Interviewer: The target is a helix-turn-helix protein from Micromonospora, possibly a single domain of it: MNAFDRLINPAWPNPTDGPAQRARAIARMYRTHLRAQNTRLCDQADEVAAEFGETWMLEREQLVEPEQEVTTAEAAELVHVQPHTIRQWATAKHPEDQSKTLLPRFGRRGKETLYLAGAVLEAALAVRRAQQKRTQSLH

The starting design is a 77-residue minibinder: MLKIDFKTKEEFKKFLKENVVDSSIEEDDDITIIELKFKEELSKEETIKLMKNLAKFRNPGKIIILRKGNTIYILKQ

The predicted pose of the binder on its target:
């Protein structure tokens, strides 16, 4: 499936979706109907989900600038990894260029290390591409 | 300035085919990251319009867009 088809697919889960993606797609369909019928009940359900750190179902769009400064926790949320993974990336070498740090630190805010959002995204892509190359070599 | 306001998924897909020179998808169970390399850098205003059209034609949910040069990254859980 190409990127365009992935962007504009219908509400039903794609055939290539994993179990978590399929569950989220189904939950979004139920949430859409619930919100149309009872916004208060939908808000209450959203609040419960948010208490467990689940915010993927919220209907919002965010434009993030690559120069935006993010903490470890914000970086982890941005690319959906654990905070300890972000810290590991900050000490790791780039898989395609060992002379470079995978995720360069940008600064500090109090005790918090700051990263650039663009750098966080690039690190996430580099890791996923390296993992994808390893699995493709298994043929 | 590109006209980015589409009534149908077919019009949106045609726009993407005409203006994106390279694309990729990286995904696992938790996140999908889509990279769209455009022929020319989109303005902030054009990127916002792209974001609103994307939201219109996908299932509701959180969408994060990051713009860097000619490239638009779309992150979705």
């Amino acid at each position: 499936m190409n990127a365009f088809d992935r962007l504009i697919n219908p509400a039903w889960p794609n055939p290539t979706d994993g179990p978590a993606q399929r569950a989220r797609a189904i939950a979004r369909m139920y949430r859409t109907h619930l919100r149309a019928q009872n916004t208060r009940l939908c808000d209450q359900a959203d609040e419960v989900a948010a208490e467990f750190g689940e915010t993927w179902m919220l209907e919002r769009e965010q434009l993030v600038e690559p120069e935006q400064e993010v903490t470890t926790a914000e970086a982890a949320e941005l690319v959906h990894v654990q905070p300890h993974t972000i810290r590991q990336w900050a000490t790791a070498k780039h898989p395609e260029d060992q002379s470079k740090t995978l995720l360069p630190r940008f600064g500090r805010r109090g005790k918090e290390t700051l990263y650039l959002a663009g750098a966080v995204l690039e690190a996430a892509l580099a890791v996923r591409r390296a993992q994808q190359k390893r699995t493709q070599s298994l043929h | 300035m590109l006209k980015i306001d589409f009534k149908t998924k077919e019009e949106f897909k045609k726009f993407l085919k005409e203006n994106v020179v390279d694309s990729s998808i990286e995904e696992d169970d938790d996140i999908t990251i889509i990279e769209l390399k455009f022929k020319e850098e989109l303005s902030k205003e054009e990127t916002i319009k792209l974001m609103k059209n994307l939201a219109k034609f996908r299932n509701p949910g959180k969408i994060i867009i990051l713009r860097k040069g000619n490239t638009i990254y779309i992150l979705k859980q």

Where do they meet?

Designer: The binder's third strand pairs with the target's backbone around R60 to V64. Other binder residues cover two hydrophobic patches on target helices, F4/L7 and L121/L125, both bordered by arginines. All structures and outcomes here come from computer prediction, with nothing measured.

Interviewer: What does L66I do in the binder's third strand?

Designer: It is predicted to be beneficial and becomes the baseline. Isoleucine keeps target P66 and L121, trading V64 and A117 for L78. Its branched shape suits strands and may fit this hydrophobic surface better.

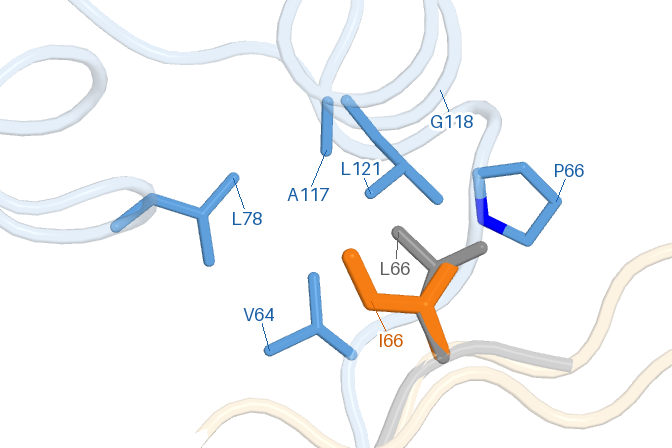
L66I near target P66, L78 and L121, with the old side chain gray, the new one orange and target residues blue. Each close-up shows one of several predicted models, with close polar atoms joined by dashes; the text counts only contacts that most of the models share.

Interviewer: On that baseline, what about K13N/E26S/L36K?

Designer: The variant is predicted to be neutral and is not kept. Binder positions 13 and 36 let go of the target's F4 patch, while serine 26 exchanges a salt bridge with target R129 for hydrogen bonds to R128. Gains may offset losses.

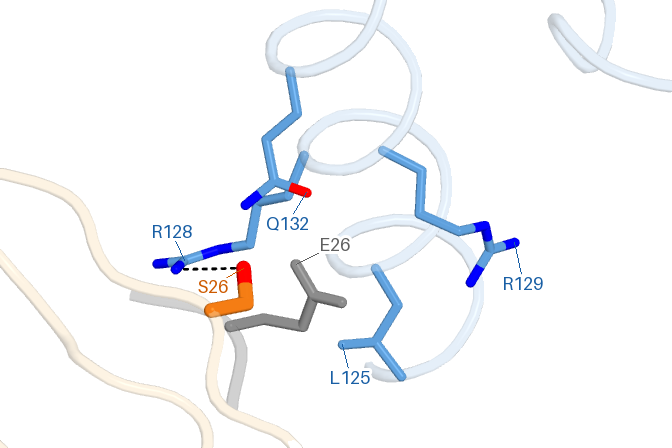
E26S beside target L125, R128 and R129.

Interviewer: And T32E/I33V/T47I?

Designer: That is predicted to be strongly deleterious. Glutamate gains a salt bridge with target R6 and isoleucine 47 meets L63, but the shorter valine loses L121 and L125. Binder residues 27 to 29 also lose hydrogen bonds, so no single cause stands out.

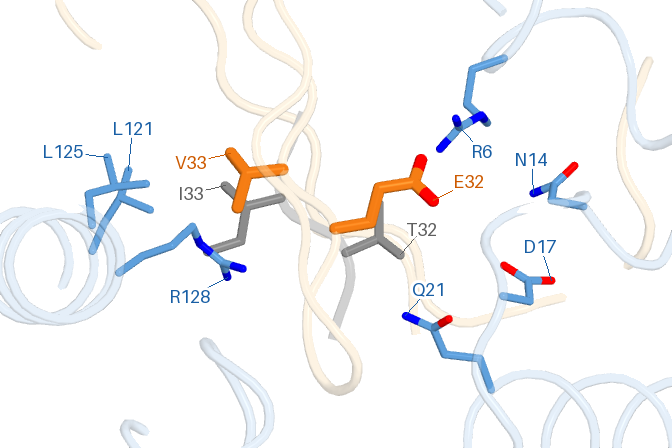
T32E and I33V with target R6, L121 and L125.

Interviewer: How does D28R fare, in the first strand?

Designer: Alone, it is predicted to be strongly deleterious. The aspartate forms a salt bridge with target R128 and a backbone hydrogen bond to Q21. Arginine loses both and probably repels R128.

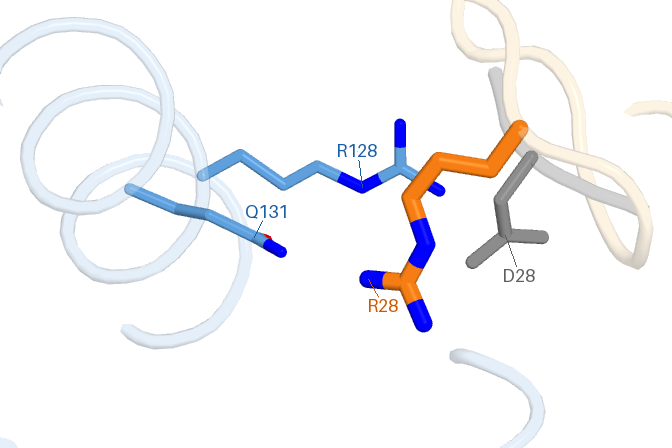
D28R next to target R128 and Q131.

Interviewer: What about Y73D, in the fourth strand?

Designer: The substitution is predicted to be deleterious. Tyrosine lies against target L121 and L125. Aspartate reaches only L121 and brings a negative charge near E122, likely a poor match.

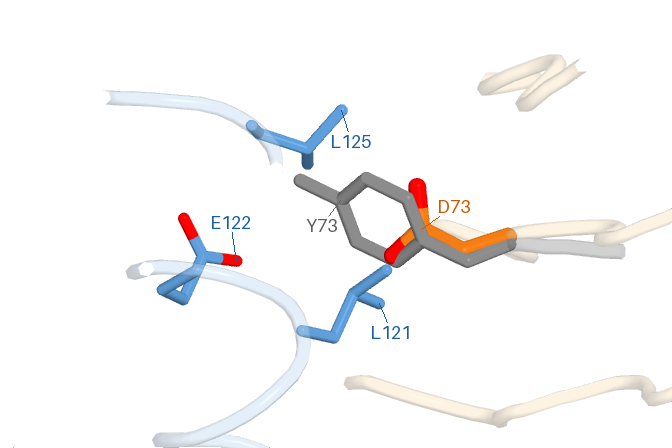
Y73D facing target L121, E122 and L125.

Interviewer: And E26L/I74L/Q77M?

Designer: Together they are predicted to be deleterious. Leucine 74 still touches target L7, but leucine 26 cannot form the R129 salt bridge, and methionine loses W56 and the hydrogen bond to H80. Those lost polar links may contribute.

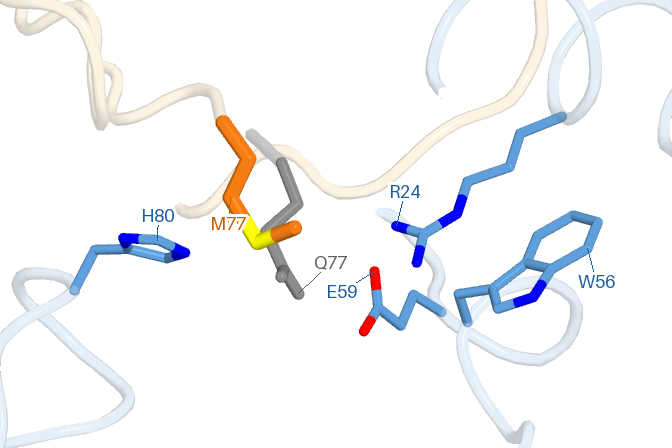
Q77M near target W56 and H80.

Interviewer: What happens with V20Q, in a binder loop?

Designer: It is predicted to be strongly deleterious. Valine rests on target F4, whereas the polar glutamine finds no stable partner and the binder shifts position. This small hydrophobic contact may help seat it.

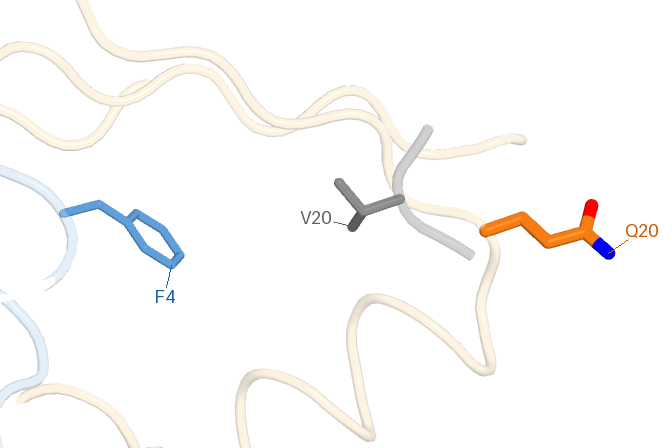
V20Q beside target F4.

Interviewer: What about L16A/D30E/Y73R?

Designer: This combination is predicted to be strongly deleterious. Yet alanine still touches target F4, glutamate trades H80 for a salt bridge with R24, and arginine keeps both target leucines while pairing with E122. Binder K13 and K17 lose F4, but the contacts do not clearly explain so large a drop.

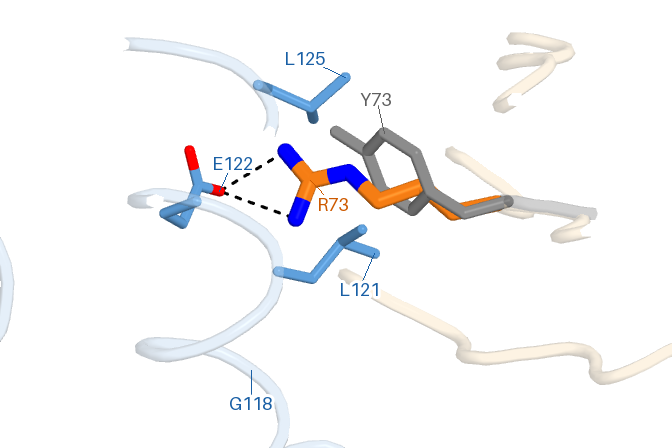
Y73R with target L121, E122 and L125.

Interviewer: And K13L, in the first helix?

Designer: The effect is predicted to be neutral. Leucine retains target I8 but gives up F4 and the D5 salt bridge, suggesting that the bridge is dispensable.

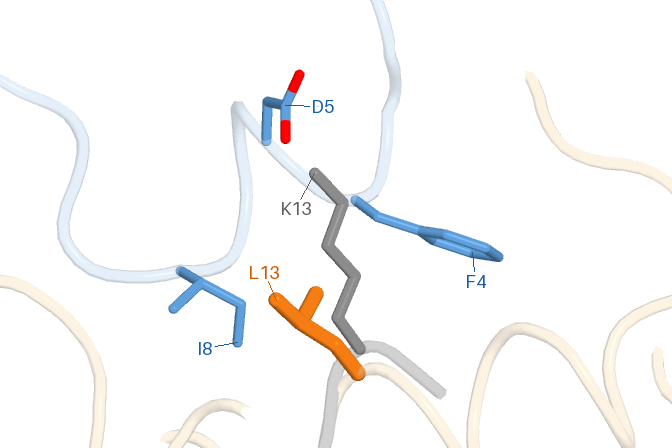
K13L near target F4, D5 and I8.

Interviewer: What does K68S do?

Designer: It too is predicted to be neutral, so the baseline still carries only L66I. Serine, in the third strand, loses the salt bridge to target E122. Such pairs often contribute little when exposed to water.

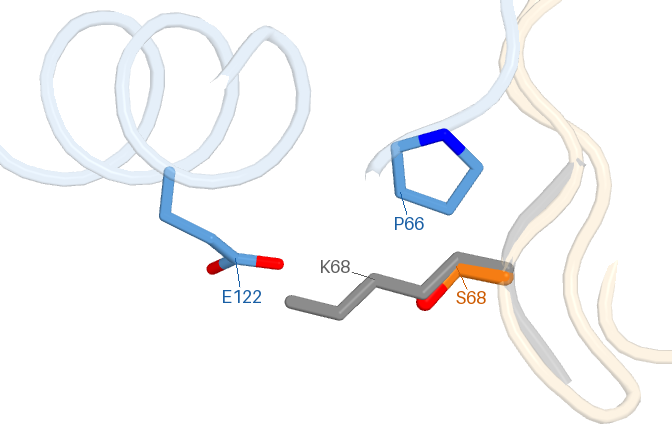
K68S with target P66 and E122.

Interviewer: How about L16I/I33V/F57M?

Designer: The variant is predicted to be deleterious. Methionine keeps target I8, but isoleucine 16 leaves F4, as does binder V20, and valine 33 loses L121. Thinner coverage of both hydrophobic patches is a plausible cause.

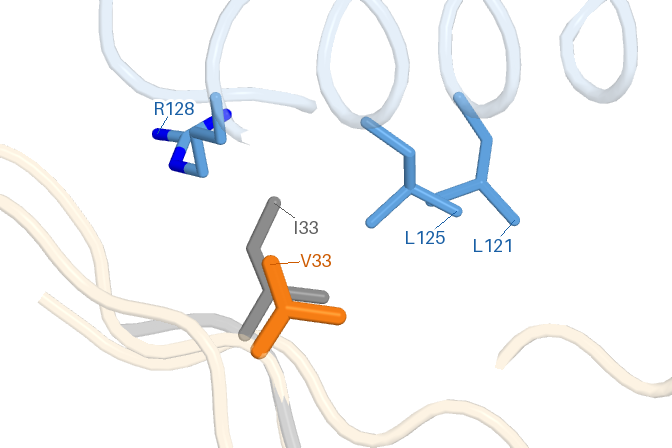
I33V facing target L121 and L125.

Interviewer: And D28Y?

Designer: Tyrosine there is predicted to be deleterious. It leans against target R128, which apparently does not make up for the aspartate's salt bridge and backbone bond to Q21.

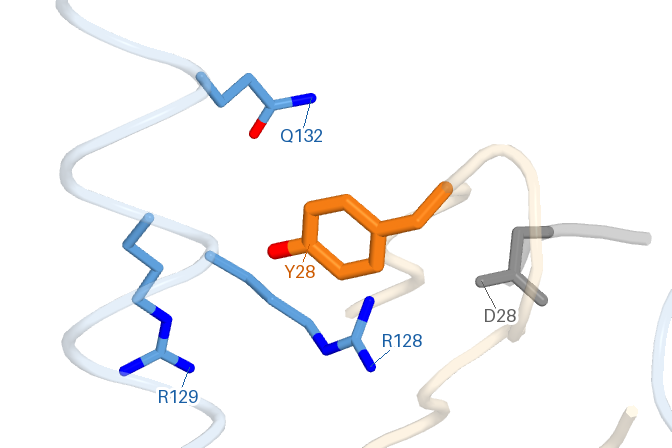
D28Y near target R128, R129 and Q132.

Interviewer: What about the neighboring substitutions D28E/D29V/I31L?

Designer: As a group they are predicted to be deleterious. Glutamate preserves the salt bridge with target R128, and leucine adds contact there. However, the backbone bonds from position 28 to target Q21 and from position 29 to R24 disappear, so this turn may need its shape as well as its charge.

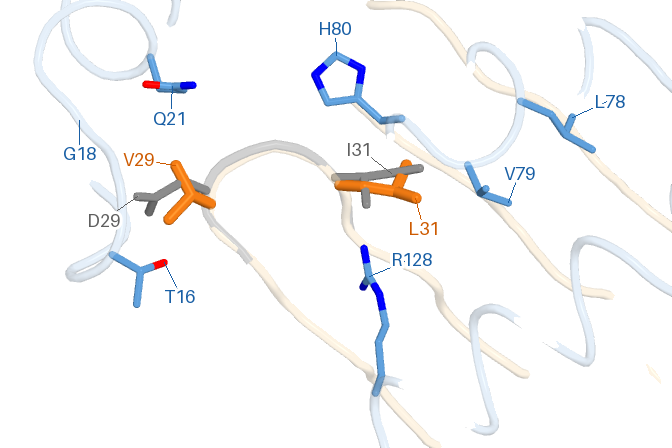
D29V and I31L with target Q21, V79, H80 and R128.

Interviewer: And L36I/M51H/Q77E?

Designer: That set is predicted to be strongly deleterious. Histidine gains a hydrogen bond to target E61, and glutamate gains bonds to R28 and W56. Meanwhile position 36 loses target L7 and position 51 loses Q62. The lost packing may outweigh the new bonds.

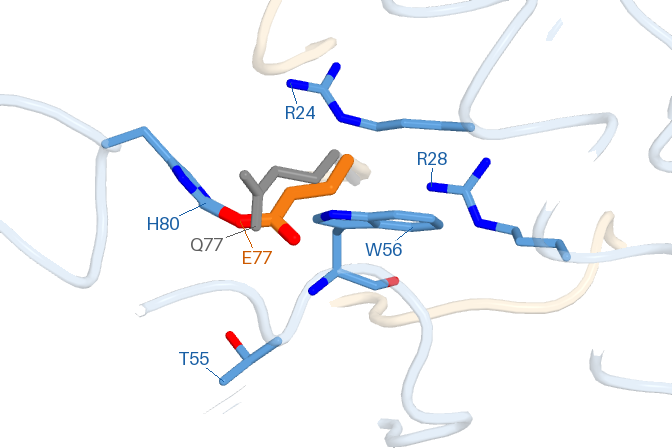
Q77E among target R28, W56 and H80.

Interviewer: What does K44R/P60G/K62R do?

Designer: It is predicted to be beneficial and becomes the new baseline, along with L66I. Arginine 44, in the second helix, keeps target L63 and forms a salt bridge with E65. Arginine 62 preserves the lysine's backbone pairing and E77 salt bridge while packing more against T55. Glycine largely withdraws from target R28 and E59, perhaps letting the loop relax. The three cannot be credited separately.

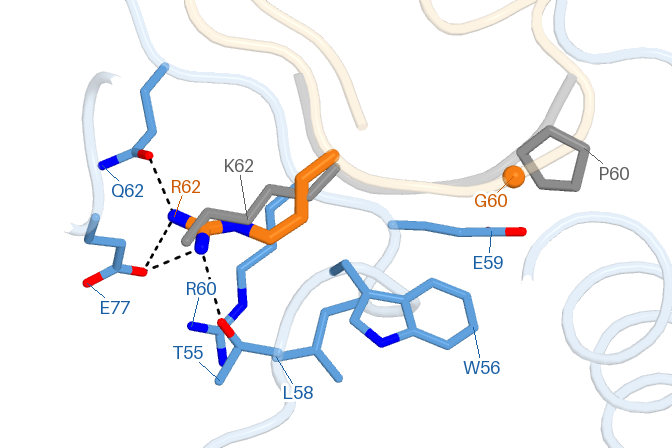
P60G and K62R near target T55, W56, E59 and E77.

Interviewer: How does D28R fare on this baseline?

Designer: Here it is predicted to be deleterious. Arginine keeps the backbone bond to target Q21 and adds hydrogen bonds to R128 and Q131, but a like charge still replaces the salt bridge, which probably costs more.

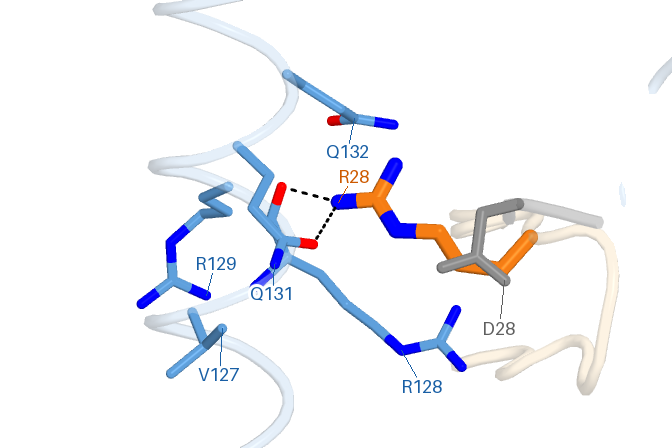
D28R with target R128 and Q131.

Interviewer: And D28R/L54V/I65V?

Designer: This is also predicted to be deleterious. The valines preserve the contacts with target L7 and L63 and the strand pairing. Arginine again sits by target R128, making it the likeliest cause, given its effect alone.

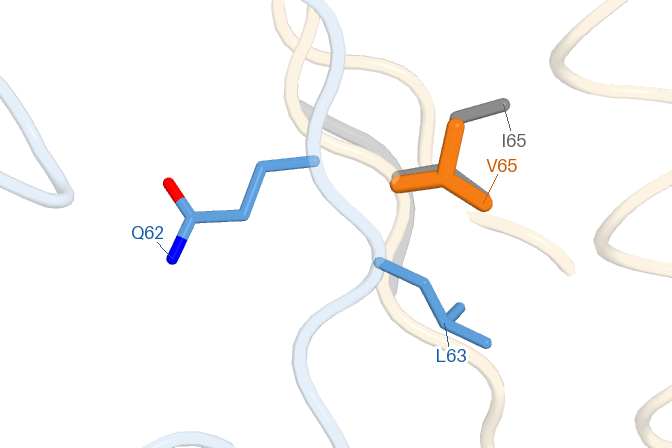
I65V against target Q62 and L63.

Interviewer: What about S23A/I64T/I74V?

Designer: The trio is predicted to be neutral and is not kept. Alanine only grazes the target, valine retains L7, and threonine exchanges L78 for a hydrogen bond to Q62, possibly an even trade.

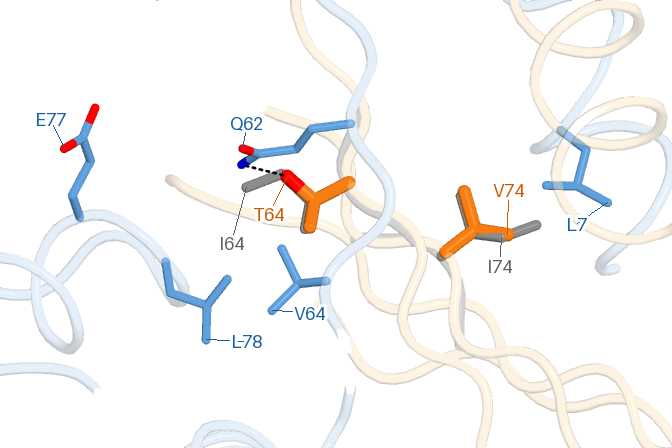
I64T and I74V with target L7, Q62, V64 and L78.

Interviewer: Which design comes out best overall?

Designer: The one carrying K44R/P60G/K62R/L66I, which is predicted to improve on the start and has a confidently modelled interface: MLKIDFKTKEEFKKFLKENVVDSSIEEDDDITIIELKFKEELSREETIKLMKNLAKFRNGGRIIIIRKGNTIYILKQ

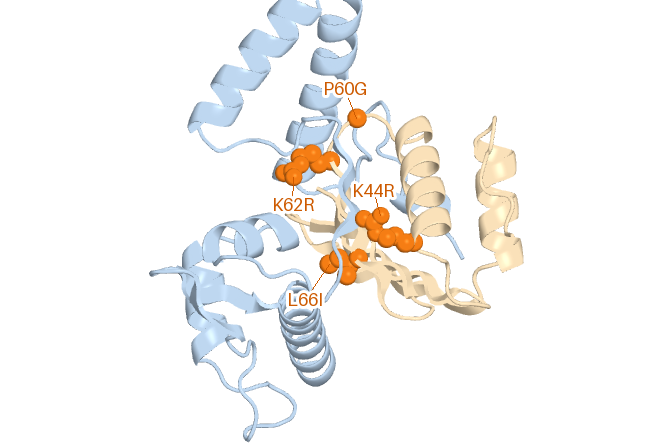
The final complex, with the target pale blue, the binder pale orange and side chains that differ from the start as orange spheres.

Interviewer: So what does this target want from a binder?

Designer: The predictions favor a strand at binder positions 62 to 65 paired with the target's backbone, followed by isoleucine at 66 against target P66, L78 and L121. They favor arginines at 44 and 62, facing target E65 and E77, with glycine at 60, though only as a set. Hydrophobic coverage also seems important, with binder V20 and L16 toward target F4, and I33 and Y73 toward the L121/L125 patch. Position 28 does best as aspartate, opposite target R128, while the salt bridges from binder 13 and 68 look optional.

The predictions argue against a positive or bulky residue at 28, glutamine at 20 and aspartate at 73. Extra hydrogen bonds or salt bridges do not by themselves signal a better design.